The target was the gamma-glutamylcyclotransferase AIG2-like domain-containing protein from Actinomycetes.

Target sequence: MEHLFSYGTLRLASVQRGTFGAELPTRDDALPGFRLGMLTITDPHVIALSGSDQHPILEATDDPTDRVAGSVLDLTPEQLAAADAYEVADYVRVAVTLASGTPAWVYVAAR

Starting minibinder sequence: MLSSKEKFLELVKASDEIIEALKELKRKGLLSFPDRVGLQDGRARLYEMIYDMIEENDYSDENLKKLKERLEIFKIVIEEKKRENQ

Structure prediction before any mutation:
């Protein structure tokens, strides 16, 4: 099983059903060494689709006391590939260690 | 004559085509980073709408219209981003 940490839309049951074909169990955890910044979306038609002109974006810090709360999904390799394919955004997966000690993947902006 | 559920399923197929078109725009470098993030949010809300209709078994004309209108906005974005690169 692969562990994926999500602070975003992959936590939503609807996104899980659309991405994996099933709702998946999640558990709470936290990601140290990161904080949430904000990204402004400016295209009015894109904003109409997103429902907000603001989106949280994960930012690495040099401070291990910074933490981002989120959820862990346990994925098969096939489900992890489906999570990679879910994106329209340009994210990459990086390996992290969560506050619980669980090794996991997290998507970060590739820009 | 298509049932309400069959009309819904046709719109789901149309949504899949839209997602593939967005992936192509990304691959061609035609989407800015803020646009890609916002379109991902839009995709999440699209799944929310589709899933809610399934869970409630509610394929009313009102809900079908709302889904169709959202897909039309996606199509507008796709055409907008294609034109910006001509």
């Amino acid at each position: 099983m692969e562990h994926l940490f999500s602070y975003g839309t992959l936590r939503l049951a609807s996104v899980q059903r659309g991405t994996f074909g099933a709702e998946l169990p999640t558990r709470d955890d936290a990601l140290p060494g990161f904080r949430l910044g904000m990204l402004t979306i400016t295209d009015p038609h894109v904003i109409a689709l997103s429902g907000s002109d603001q989106h949280p974006i994960l930012e690495a810090t040099d401070d291990p006391t910074d933490r981002v709360a989120g959820s862990v999904l346990d994925l098969t390799p096939e489900q992890l590939a489906a999570a990679d394919a879910y994106e329209v955004a340009d994210y990459v997966r990086v390996a992290v260690t969560l506050a619980s000690g669980t090794p996991a993947w997290v998507y970060v902006a590739a820009r | 004559m298509l049932s309400s559920k069959e009309k819904f399923l046709e719109l789901v197929k149309a949504s899949d085509e839209i997602i593939e078109a967005l992936k192509e725009l990304k691959r061609k470098g035609l989407l800015s980073f803020p646009d890609r993030v916002g379109l991902q949010d839009g995709r999440a809300r699209l799944y929310e709408m589709i899933y809610d209709m399934i869970e409630e078994n509610d394929y009313s004309d009102e809900n079908l219209k709302k889904l169709k209108e959202r897909l039309e906005i996606f199509k507008i974005v796709i055409e907008e981003k294609k034109r910006e690169n001509q």

All structures and binding outcomes here were predicted by computation, and none was measured.

## Candidate 1: positions 48, 74 and 80

The binder received leucine in place of Glu48, tyrosine in place of Phe74 and methionine in place of Glu80. Glu48, on helix 2, had grazed target Ser14. On helix 3, Phe74 had rested on target Leu49, and Glu80 had sat near the similarly charged target Asp43.

Predicted affinity was about the same, so the starting design remained the template for further changes. Leu48, Tyr74 and Met80 lay against target Ser14, Leu49 and His45, respectively, but extra hydrophobic contact and one less charge clash brought no net benefit.

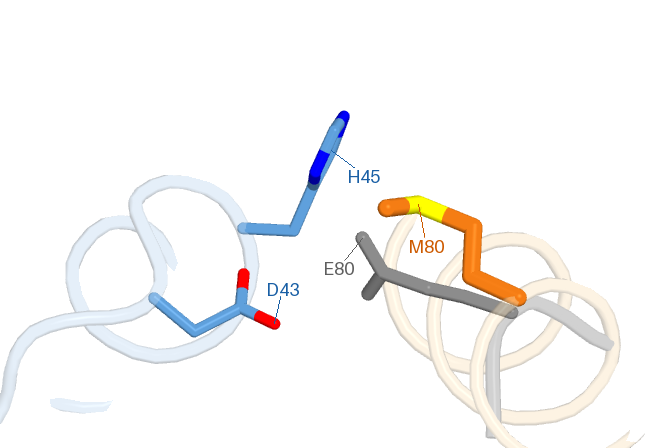
Methionine in place of Glu80 near target Asp43 and His45, with the old side chain gray, the new one orange and target residues blue. Dashes in these pictures mark polar contacts in a single prediction; some don't hold up in repeat predictions, and the text doesn't count them.

## Candidate 2: position 41

Phenylalanine went in place of Asp41, a helix 2 residue that had touched target Ser50 and hydrogen-bonded to target His55.

Computed binding held level, and the template stayed. The ring kept both neighbours and reached target Thr9, so added packing may have offset the lost hydrogen bond.

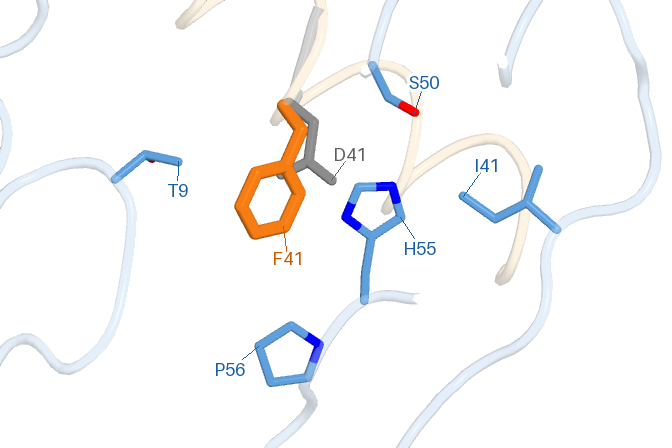
Phenylalanine in place of Asp41, with target Thr9, Ser50 and His55.

## Candidate 3: positions 23, 34 and 44

This candidate had methionine in place of Lys23 on helix 1, plus tyrosine in place of Pro34 and methionine in place of Ala44 on helix 2. Lys23 had brushed target Ala85, Pro34 had skimmed target Leu39, Thr40 and Ile41, and Ala44 had sat against target Thr9.

The modelled interaction got much weaker. Met23 reached target Val88, Tyr34 met target Leu39 and Met44 added target Val15, but binder Tyr47 lost target Ser14 and Val15. The methionine at 44 may have crowded it out, though that change was never isolated.

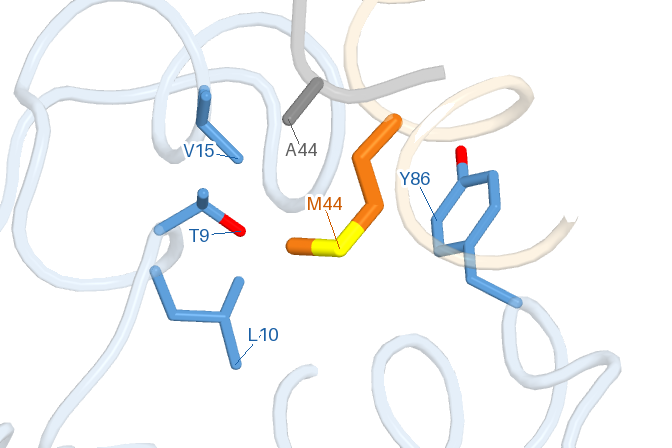
Methionine in place of Ala44, with target Thr9, Val15 and Tyr86.

## Candidate 4: position 35

The change was phenylalanine in place of Asp35, whose negative charge on helix 2 had lain close to target Asp43.

Predicted affinity was lower. Phe35 contacted target Asp43 and Val46, while binder Lys81 lost its salt bridge to the former and binder Val77 lost touch with the latter. Giving a carboxylate a nonpolar neighbour at the expense of a charged partner probably outweighed any relief from repulsion.

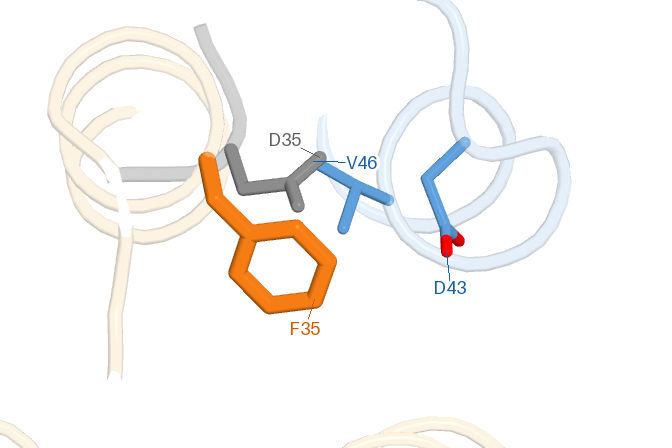
Phenylalanine in place of Asp35, with target Asp43 and Val46.

## Candidate 5: position 55

Aspartate went in place of Glu55, a helix 2 residue with no consistent target contact.

Computed binding went up, and this candidate became the template. Asp55 formed a salt bridge with target Arg17. Since the charge was unchanged, the shorter, less flexible side chain presumably positioned its carboxylate better.

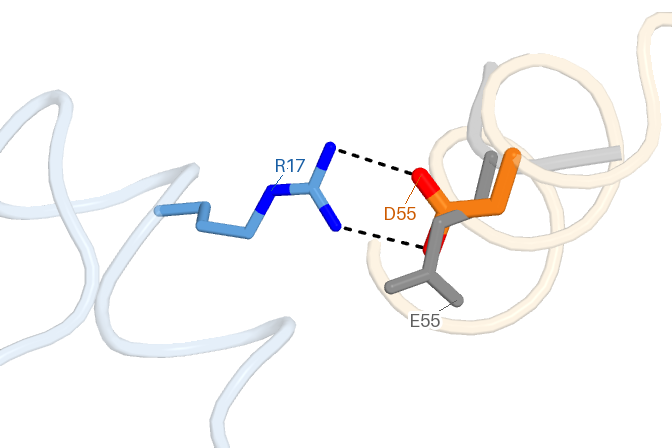
Aspartate in place of Glu55, with target Arg17.

## Candidate 6: position 73

Helix 3 received asparagine in place of Ile73, which had leaned on target His45 and Leu49.

The candidate was roughly equal by the score and was not kept. Asn73 held only Leu49, but binder Val77 now reached that leucine too, perhaps compensating.

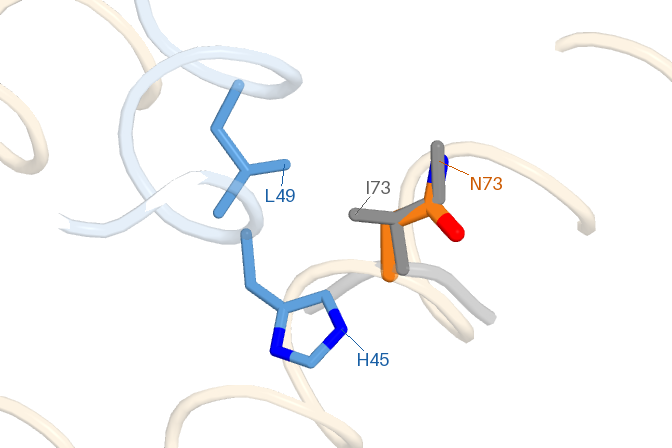
Asparagine in place of Ile73, with target His45 and Leu49.

## Candidate 7: position 45

Here alanine stood in place of Arg45, which had reached from helix 2 to target Ser50.

The modelled interaction hardly changed, leaving the template as it was. Ala45 only grazed target Leu49, suggesting that the long arginine had contributed little.

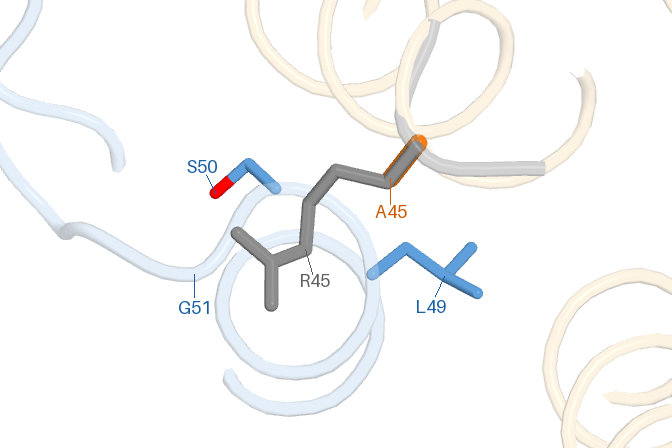
Alanine in place of Arg45, with target Leu49, Ser50 and Gly51.

## Candidate 8: positions 41, 51 and 74

The changes were serine in place of Asp41, threonine in place of Tyr51 and isoleucine in place of Phe74. Asp41 had engaged target Ser50 and His55, Tyr51 on helix 2 had covered target Ser14, Arg17 and Gly18, and Phe74 had touched target Leu49.

Computed binding went down sharply. Ser41 lost target His55 and Thr51 lost target Gly18, while Ile74 kept its partner. Smaller side chains likely covered the surface less well, but no single change could be blamed.

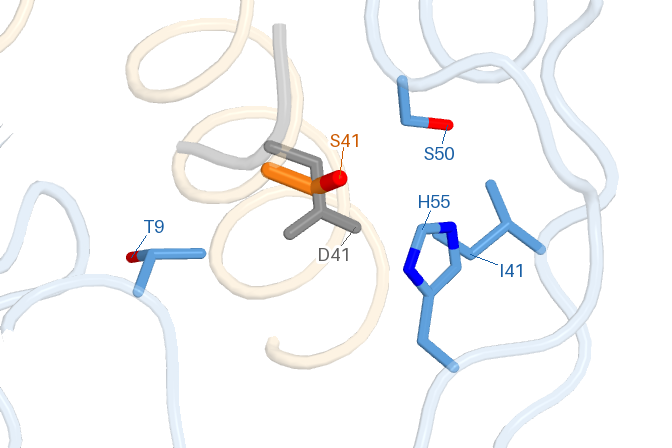
Serine in place of Asp41, with target Thr9, Ser50 and His55.

## Candidate 9: position 35

Tyrosine went in place of Asp35, the binder acid beside target Asp43.

Predicted affinity was essentially unchanged, and the template stayed. Like phenylalanine earlier, Tyr35 lay against target Asp43 and Val46, but it also hydrogen-bonded to Asp43. Its hydroxyl may explain why this ring was tolerated.

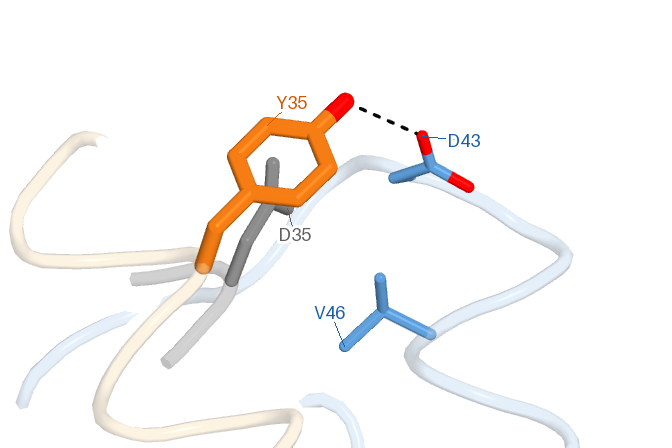
Tyrosine in place of Asp35, with target Asp43 and Val46.

## Candidate 10: positions 33, 40 and 73

This candidate combined isoleucine in place of Phe33, arginine in place of Gln40 and valine in place of Ile73. On helix 2, Phe33 had nestled among target Leu39, Ile57, Val88, Asp90 and Tyr91, and Gln40 had hydrogen-bonded to target Glu87 and the backbone of target Tyr86. Ile73 had touched target His45 and Leu49.

By the score it was about level, and it was not adopted. Ile33 kept only glancing contacts, whereas Val73 retained both partners. Arg40 lay along target Tyr86 and Tyr91 and formed a salt bridge with target Glu87, so gains and losses may have cancelled.

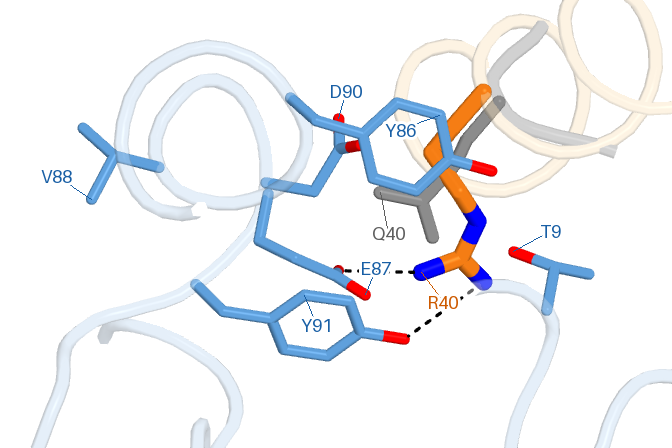
Arginine in place of Gln40, with target Tyr86, Glu87 and Tyr91.

## Candidate 11: position 51

The binder took aspartate in place of Tyr51, whose ring had spanned target Ser14, Arg17 and Gly18.

Predicted affinity was far lower. Asp51 kept Ser14 and formed a salt bridge with Arg17, but lost Gly18, and binder Asp55 lost its own bridge. The change apparently traded one ion pair for another while sacrificing the ring's packing.

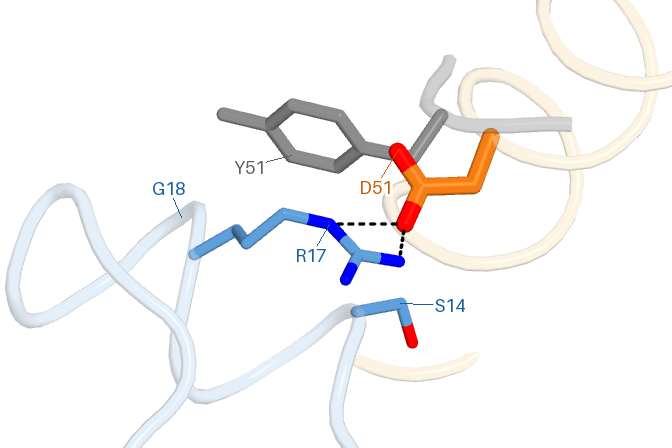
Aspartate in place of Tyr51, with target Ser14, Arg17 and Gly18.

## Candidate 12: positions 38, 40 and 44

Helix 2 received leucine in place of Gly38, lysine in place of Gln40 and arginine in place of Ala44. Gly38 had faintly contacted target Ile41, Val46 and Ser50, Gln40 had hydrogen-bonded to target Tyr86 and Glu87, and Ala44 had rested on target Thr9.

The modelled interaction got markedly weaker. Leu38 pressed against target Val46 and Ser50, and Arg44 extended to target Leu12 and Val15. Lys40 formed a salt bridge with target Glu87 but lacked the backbone bond. Bulk at two formerly small positions, including a charge beside hydrophobic residues, was a plausible but unproven cause.

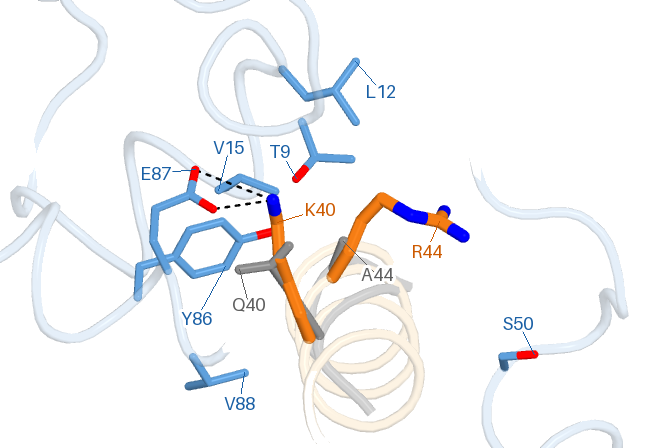
Lysine in place of Gln40 and arginine in place of Ala44, with target Thr9, Leu12, Val15, Tyr86 and Glu87.

## Candidate 13: position 51

The change was tryptophan in place of Tyr51, the binder ring lying over target Ser14, Arg17 and Gly18.

This candidate was inferior by the score. Trp51 kept Ser14 and Arg17 but missed Gly18, as threonine and aspartate had. Tyrosine's particular shape seemed to fit this target helix better than a larger aromatic did.

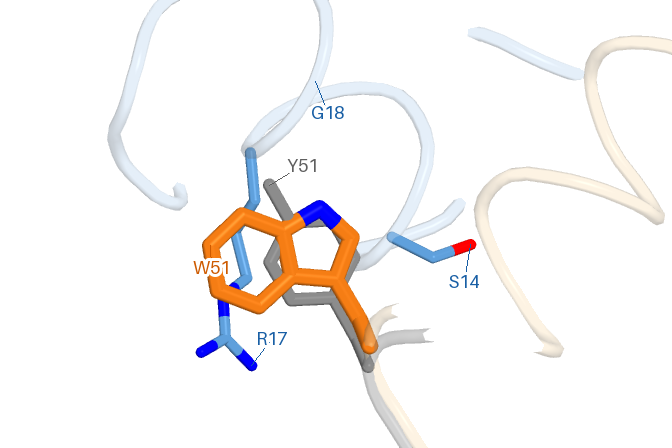
Tryptophan in place of Tyr51, with target Ser14, Arg17 and Gly18.

## Candidate 14: position 36

Alanine went in place of Arg36, a helix 2 residue that had touched target Val88 and formed a salt bridge with target Asp90.

The modelled interaction got stronger, making this the new template. Ala36 sat against target Val88 and Ala89, which also gained contact with binder Lys26 and Phe33, respectively. Binder Gln40 moved its hydrogen bond from the backbone of target Tyr86 to that of Val88. The small side chain probably let this target loop settle more snugly, outweighing the lost salt bridge.

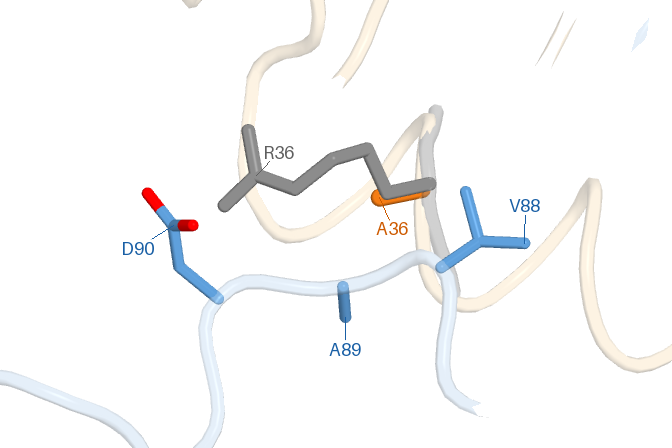
Alanine in place of Arg36, with target Val88, Ala89 and Asp90.

## Candidate 15: position 43

Helix 2 took isoleucine in place of Arg43, which had lain against target Tyr86 and hydrogen-bonded to its backbone.

Computed binding went down steeply. The binder could not be placed reliably on the target, so there were no new contacts to interpret. An isoleucine side chain cannot make that hydrogen bond, which may have mattered in this setting.

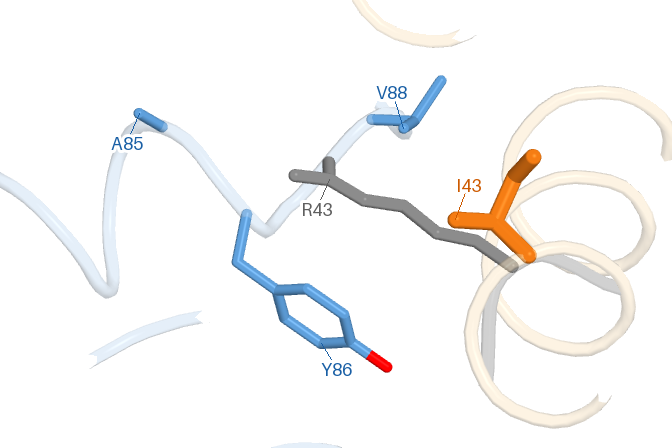
Isoleucine in place of Arg43, laid onto the earlier design's pose, with target Ala85, Tyr86 and Val88.

## Candidate 16: positions 41, 43 and 70

The changes were phenylalanine in place of Asp41, isoleucine in place of Arg43 and phenylalanine in place of Arg70. Asp41 had touched target Ser50 and hydrogen-bonded to target His55. Arg43 and, on helix 3, Arg70 had bonded to the backbones of target Tyr86 and Leu49, respectively.

Predicted affinity was higher, and all three changes were kept. Phe41 covered target Thr9, Ser50 and His55, Phe70 rested on target Leu49, and Ile43 only skimmed target Tyr86 and Val88. Binder Gln40 regained its bond to the Tyr86 backbone, possibly standing in for Arg43, and binder Arg45 gained one to the backbone of target Ala48.

Alone, Phe41 had been neutral on an earlier template, Ile43 had been very harmful, and Phe70 was untested. The effects therefore seemed to depend on context, which the contacts did not fully explain.

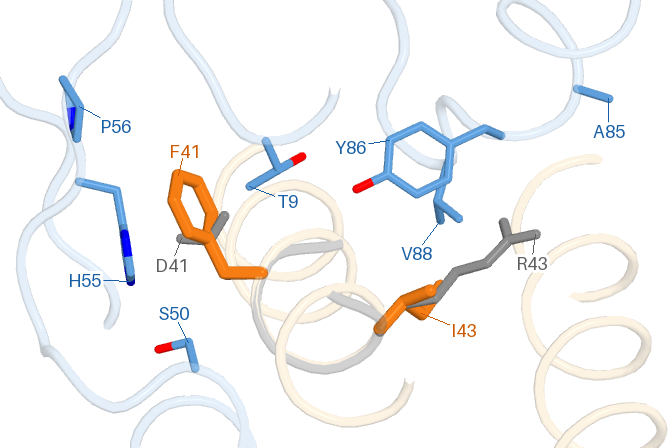
Phenylalanine in place of Asp41 and isoleucine in place of Arg43, with target Thr9, Ser50, His55, Tyr86 and Val88.

## The resulting design

Candidate 16 was the best overall, with a confidently modelled interface and much higher predicted affinity than the start. It carried Ala36, Phe41, Ile43, Asp55 and Phe70.

Final sequence: MLSSKEKFLELVKASDEIIEALKELKRKGLLSFPDAVGLQFGIARLYEMIYDMIDENDYSDENLKKLKEFLEIFKIVIEEKKRENQ

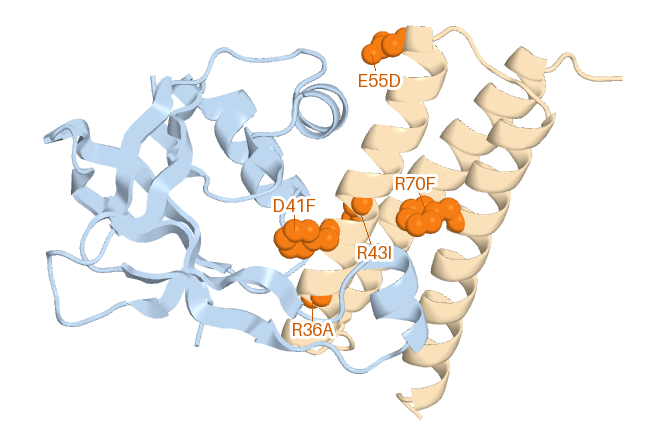
The whole final complex, with the target pale blue, the binder pale orange and side chains that differ from the start as orange spheres.

The predictions favored an interface built mainly on binder helix 2. The clearest preferences were a small residue at 36 against target Val88 and Ala89, tyrosine at 51 across target Ser14, Arg17 and Gly18, and aspartate at 55 paired with Arg17. Phenylalanines at 41 and 70 with isoleucine at 43 were favored as a set. Binder Phe33 and Tyr47 supplied broad aromatic contact and Gln40 bonded to the target backbone, although 33 and 40 tolerated a combined replacement. Helix 3 covered target His45, Val46 and Leu49 with mostly hydrophobic side chains and accepted some variation.

The predictions disfavored replacing binder Tyr51, putting phenylalanine at 35 beside target Asp43, and introducing isoleucine at 43 alone. They also argued, less certainly, for keeping position 44 small, since both combinations that enlarged it had far weaker computed binding.